Designing a minibinder for a COQ10 START domain protein

The target is a coenzyme Q-binding protein of the COQ10 START domain family, from Solirubrobacterales. Its binding site combines a largely nonpolar helix face with neighbouring strands and loops.

Target sequence: MSTMAEHSEVLDAEPGRCFDAVAAFDTYPEWMPAFRAVQVLERDAEGRGVLVEFRIDAKLREVRYVLRHHLDAPRRISWDYVEGDAKDVDGEWRFEDAGEGRTRVTYSVAFDVGGFVPASVKRALAEQAVRSSLAALARRVGAA

Starting minibinder, 63 residues: GLSEEELVRMAEGLYRVPSILGIPVEEVDVEGVRRAIPPSEAEDFRKSMEIARRMVAEAARRQ

Co-folded model of the target and the binder:
């Protein structure tokens, strides 16, 4: 049984700017503190990362996983889980033009980490995480 | 309620889940989670979160 969470917010930046920030995977340590390192393993013809390894500082140990991304610039970024320290982590970002140089950004995740955490707790944590990620993106693109 | 062994296993999950989602464990709103879950789960969550926080604090001191 997977846990799902989703949040939307209108950001004061154009769709392409929001898309480019999310697609700049190797910059994540600059603006999302949990990321220790990000390595782009494969790129598409436009030079964008598609197969990407993430290393996350979980304090007691490093969490590592690899995601294969599907890019539809500037409207959508999604991914499939390839391998790593989770059972499954899927998700997408959508970027819809909201006029006036703004974007409605939707971030959705679905994950199955199994184990010993009750589903209600996993959902509450996931909801905090999608909101926090959107807030980080807002700061990244709004401050530029 | 969960046994001590089960609480420790839950604590490992409590720092892994936000980390997998790219969120620093220290930024989790613990009270927000407590309010969003059934009351019957609140005490085990509190105990497991205390364990998780101690584990992280001990690891930080070894730095």

The target helix carries V121, A124, L125 and A129, the strands supply V63 and Y65, and the loops include K59, L60, R61 and F116. All structures and binding effects here are predictions, not experimental findings. Mutations always refer to the binder, and each design is built on and compared with the best design so far. Only improvements are carried forward.

1. Q: Suppose L14M+I37F were present. Would the starting design become a poorer binder? A: Yes, a far poorer one, by prediction. Binder M14 only grazes target V117, where leucine sat snugly. Binder F37 trades target S120 for P118, and binder E41 loses its hydrogen bond to that serine. Either mutation could be responsible.

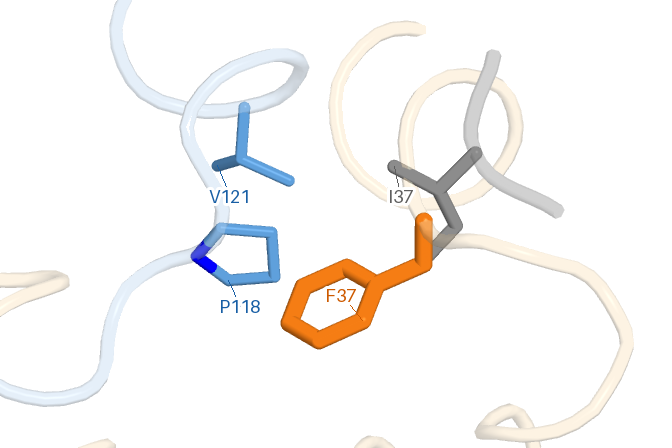
I37F beside target P118 and V121, with the old binder laid onto the new pose, the old side chain gray, the new one orange and target residues blue. Only one of the repeated predictions is pictured each time, with dashes for its possible hydrogen bonds; a bond that most other predictions lack is treated as absent in the text.

2. Q: If the I23L variant were made, would it lose grip on the target? A: No, its predicted grip tightens. This binder loop residue keeps target A129 and exchanges S132 for Q128. Leucine branches farther from the backbone than isoleucine, which may suit this helix surface. I23L is carried forward.

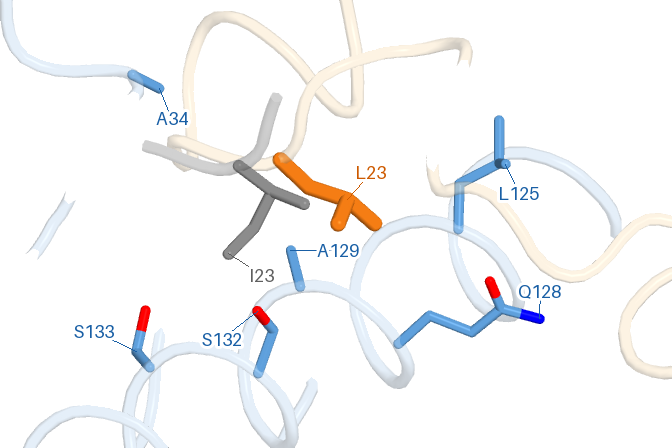
I23L among target L125, Q128, A129 and S132.

3. Q: Does E4R give the target a stronger partner than the best design so far? A: No, an equivalent one is predicted. Neither side chain makes lasting target contact from this spot in the binder's first helix, probably why reversing the charge matters little.

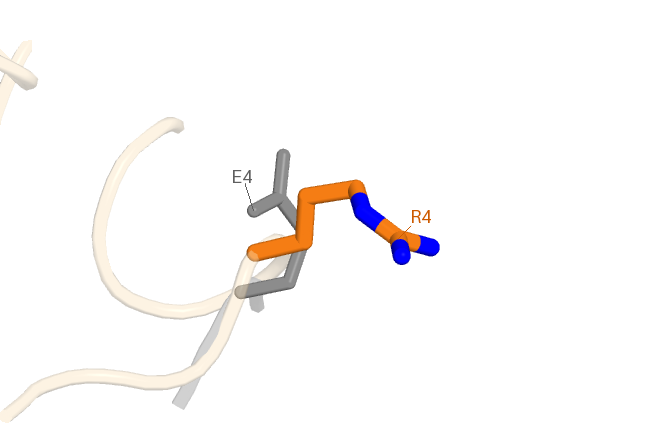
E4R, with no target residue close enough to draw.

4. Q: What is the predicted effect of L2A on binding? A: Neutral. Binder L2, in the opening loop, rests against target F116. Alanine gives up that contact, which appears dispensable.

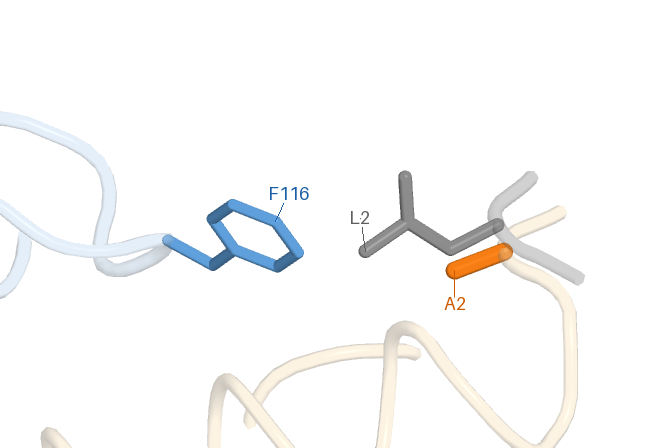
L2A beside target F116.

5. Q: Would E12R strengthen the binder's grip? A: No, modelled binding stays roughly where it was. Neither glutamate nor arginine finds a steady target partner at this first-helix position.

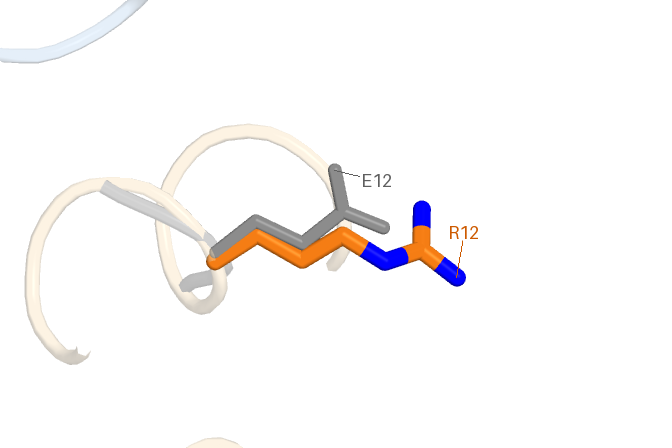
E12R, with no target residue within drawing range.

6. Q: Does R16L+R53K improve binding? A: No, it is predicted to be roughly neutral. Binder R16, in the first helix, sits near the like-charged target R61 but hydrogen-bonds to the backbone of target D85 and V113. Leucine only brushes target R61, V63 and V113, so relieved repulsion may offset lost bonds. Position 53, in the binder's third helix, has no steady contact either way.

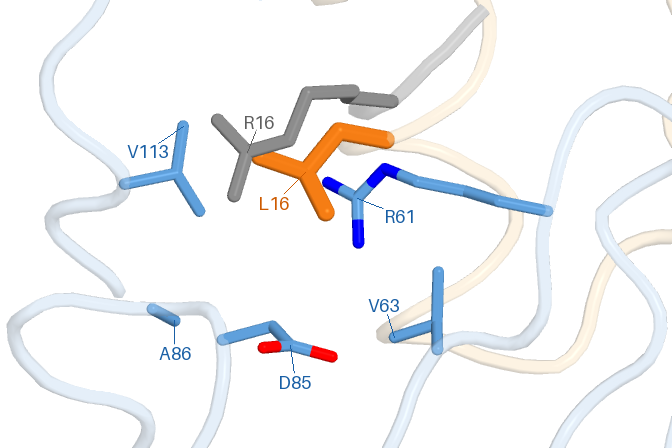
R16L among target R61, V63, D85 and V113.

7. Q: Suppose R9Y were present. Would this make a poorer binder? A: No, it is expected to be about as good as before. Both side chains lean on target F116 from the binder's first helix, and an aromatic ring apparently adds little.

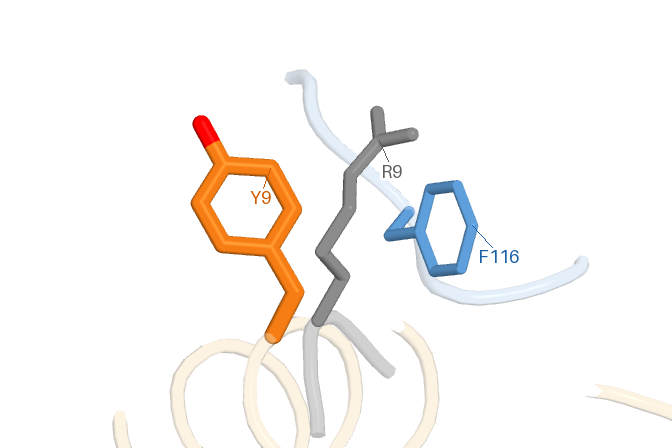
R9Y beside target F116.

8. Q: If the I37Y variant were made, would it lose grip? A: Yes, its computed grip loosens greatly. Isoleucine in this binder loop lies against target S120 and V121. Tyrosine, like phenylalanine earlier, meets P118 and V121 instead, and binder E41 again loses its bond to target S120. An aromatic ring seems too bulky here.

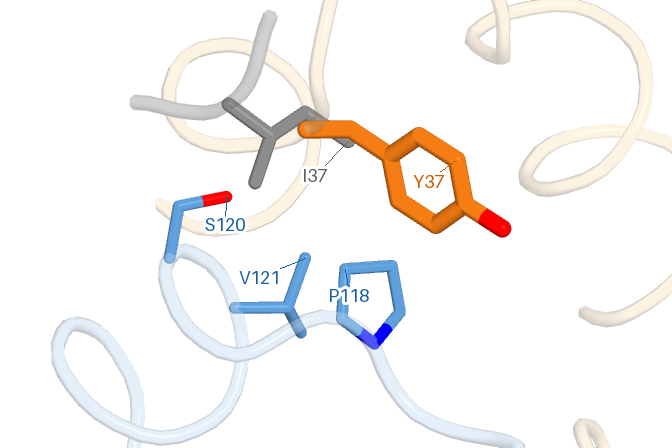
I37Y near target P118, S120 and V121, with the old binder laid onto the new pose.

9. Q: Does R16E+I20A give the target a stronger partner? A: No, a much weaker one is predicted. Glutamate might have attracted target R61, but makes no steady contact and forfeits arginine's hydrogen bonds. Nearby in the first helix, binder I20 touched target Y65 and V113 and bonded to Y65 through its backbone, and alanine keeps none of this. The pose shifts, and the two mutations' effects cannot be separated.

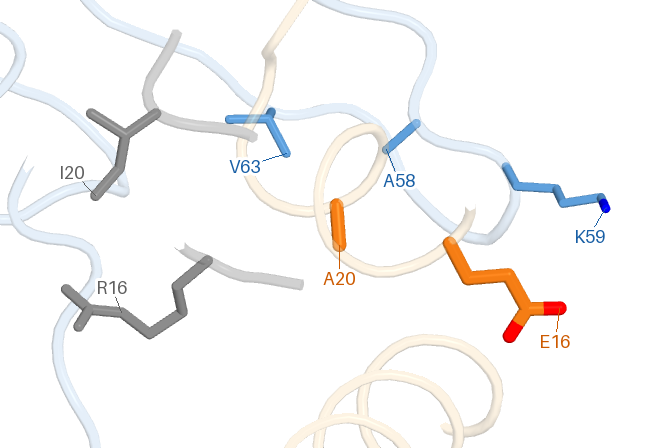
R16E+I20A with target A58, K59 and V63, the old binder laid onto the new pose.

10. Q: What is the predicted effect of V33H on binding, briefly? A: Strongly negative. Histidine in the binder's second helix keeps valine's contact with target A124 and adds a hydrogen bond to Q128. However, binder I37 leaves target S120, and binder R16 loses its bond to target V113. The larger residue may disturb the surrounding fit.

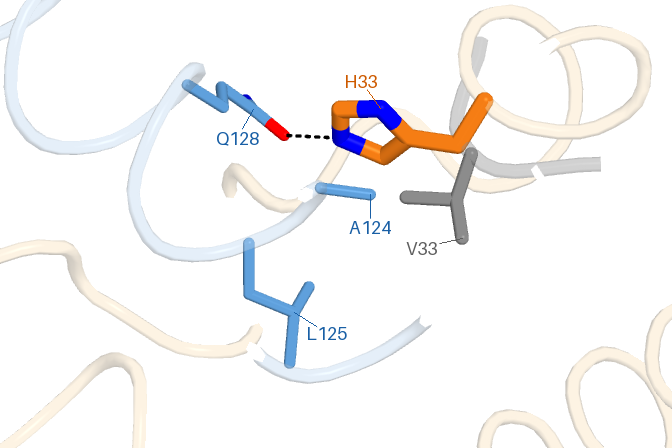
V33H beside target A124, L125 and Q128.

11. Q: Would M10K strengthen the grip? A: No, it weakens the modelled grip. This first-helix residue moves from target P118 to F116, and binder R16 loses its bond to target V113. A charged tip probably suits this nonpolar loop less well than methionine does.

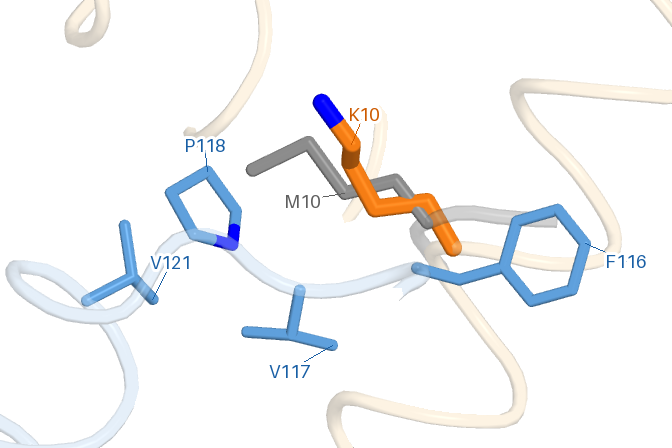
M10K near target F116, V117, P118 and V121.

12. Q: Does Y15H improve binding? A: No, it makes predicted binding far worse. Tyrosine in the binder's first helix rests on target A58 and L60, whereas histidine merely skims K59. The binder shifts, and its R9, M10 and L14 lose their hold on the target's F116 to P118 stretch. The larger ring may help set the pose.

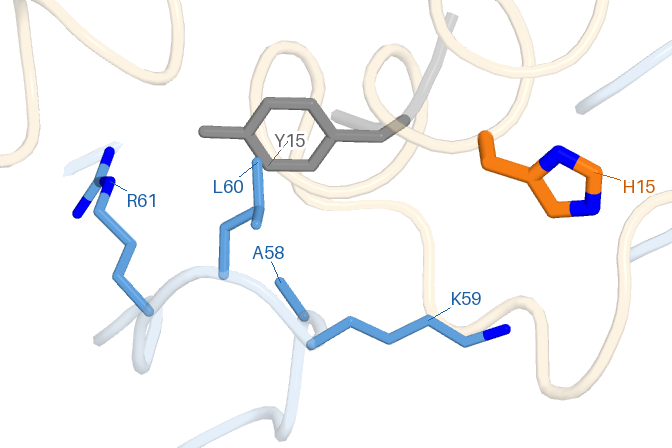
Y15H beside target A58, K59, L60 and R61.

13. Q: Suppose D29N were present. Would the binder be poorer? A: No, about as good as before, by prediction. This binder loop residue bonds to target Q128 through its backbone, which asparagine can do equally well.

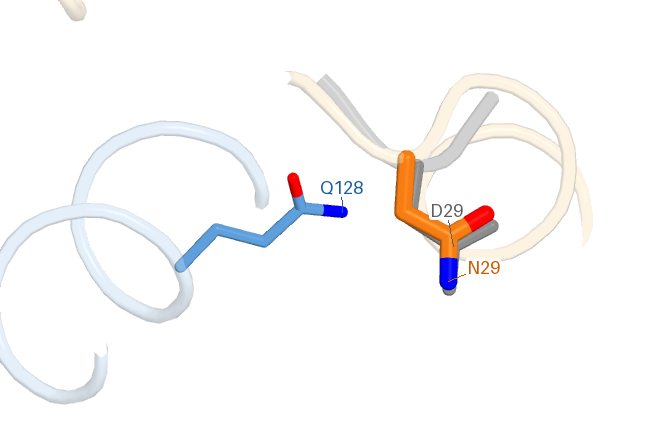
D29N beside target Q128.

14. Q: If the Y15F+V33F variant were made, would it lose grip? A: Yes, its predicted grip loosens sharply. Binder F15, lacking the hydroxyl, keeps target L60 but loses A58. Binder F33 spreads from target A124 onto L125 and Q128, while binder R16 loses its bond to target V113. Crowding at position 33 would agree with V33H, though Y15F may also contribute.

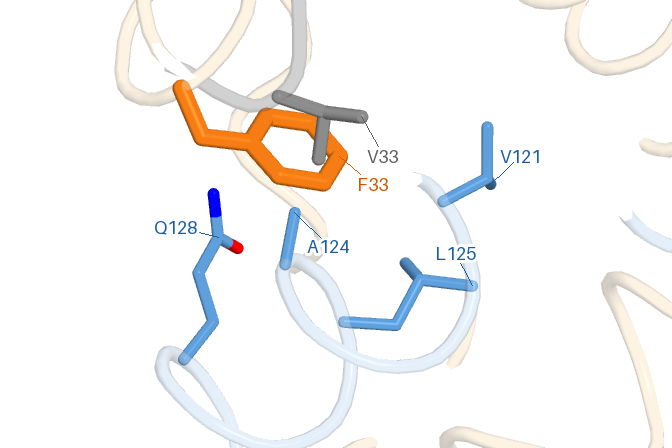
V33F among target V121, A124, L125 and Q128.

15. Q: Does R16L+P18A give the target a stronger partner? A: Yes, a far stronger one is predicted. Binder L16 gives up arginine's hydrogen bonds and its like-charge approach to target R61, and now settles against target V63 and V113. Binder Y15 gains a hydrogen bond to the target R61 backbone. Binder P18 only grazed target L125, and alanine has no steady contact. Removing proline may let the first helix seat leucine better than with R16L+R53K, but neither mutation is tested alone. Both join I23L in the best design so far.

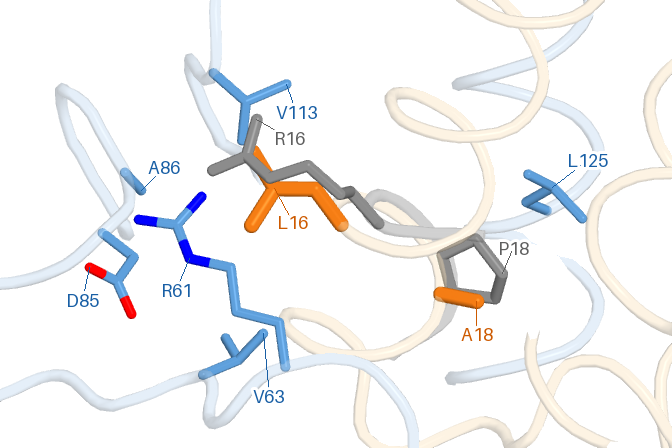
R16L+P18A with target R61, V63, V113 and L125.

16. Q: What is the computed effect of S19D on binding? A: Negative. Serine in the binder's first helix touches target V63. Aspartate reaches I56 as well, while binder L16 loses target V113. Placing a charge against these nonpolar side chains is probably costly.

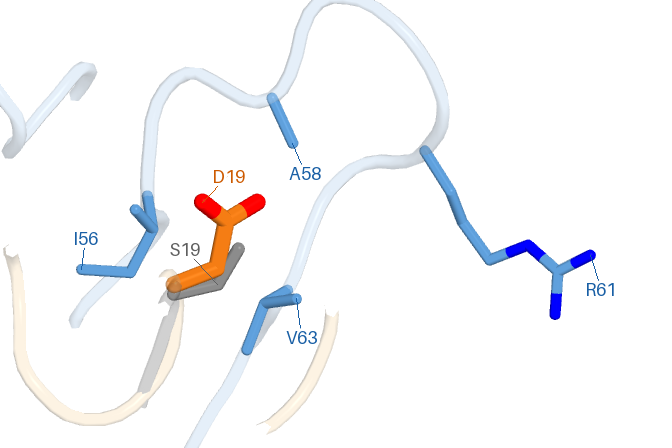
S19D near target I56, A58, R61 and V63.

17. Q: Would G22L+A59M strengthen the grip? A: No, the predicted grip weakens greatly. Binder loop residue G22 hardly reaches target A34, whereas leucine presses on A34, F35 and I56. Binder position 59, in the third helix, touches target L60 either way, and binder Y15 stops packing against target R61. The loop may need glycine's flexibility, but methionine's bulk could also be at fault.

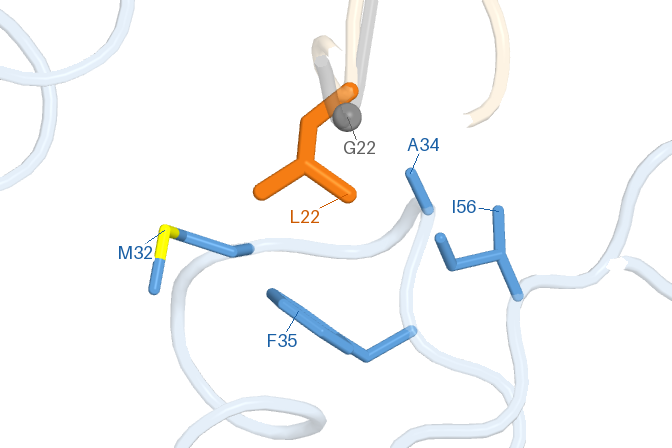
G22L among target M32, A34, F35 and I56.

18. Q: Does I20G improve binding? A: No, it makes modelled binding worse. Binder I20 nestles against target V63, Y65 and A86, with a backbone hydrogen bond to Y65. Glycine retains only faint contact with Y65 and A86. Lost nonpolar packing and a less stable helix are both plausible causes.

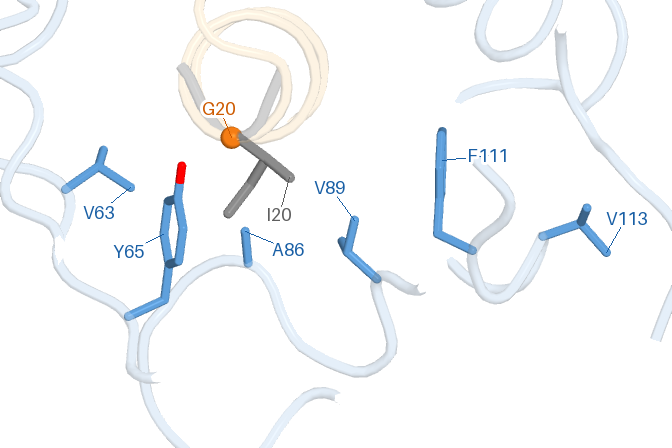
I20G among target V63, Y65, A86 and V113.

19. Q: Suppose A36D were present. Would the binder become poorer? A: No, it is predicted to bind about as well. This second-helix position only brushes target A124 with either residue, so the charge can probably remain in water.

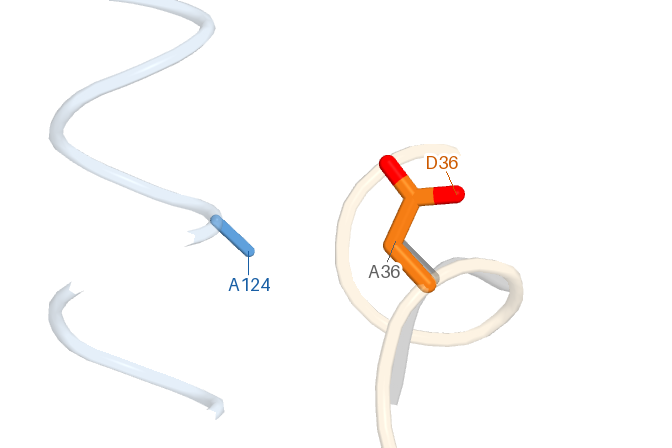
A36D beside target A124.

The best design overall carries R16L+P18A+I23L. It is predicted to bind far better than the start, and its interface is modelled with confidence.

Final sequence: GLSEEELVRMAEGLYLVASILGLPVEEVDVEGVRRAIPPSEAEDFRKSMEIARRMVAEAARRQ

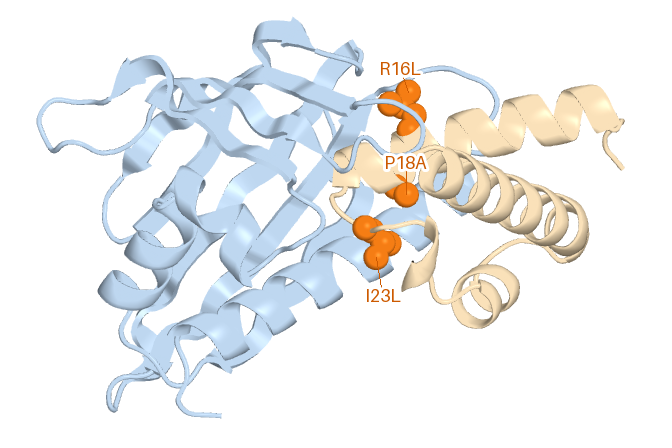
The final complex, with the target pale blue, the binder pale orange and side chains that differ from the start as orange spheres.

What does this target want from a binder? The predictions favor a largely nonpolar first helix: binder Y15 against target L60 and R61, binder I20 against target V63, Y65 and A86, and binder M10 on the target's F116 loop. Binder V17 and L21 also meet target F111 and L125, though neither is varied. Leucine at binder position 16 is favored together with alanine at 18, and leucine at 23 beside target A129.

The predictions also favor keeping the modest aliphatic side chains of binder V33 and I37 against the target helix. They argue against rings at those positions, lysine at 10, histidine at 15, aspartate at 19 and trimming position 20, and less certainly against added bulk at 22 or 59. Binder positions 2, 4, 9, 12, 29 and 36 tolerate the mutations tried, with no predicted gain.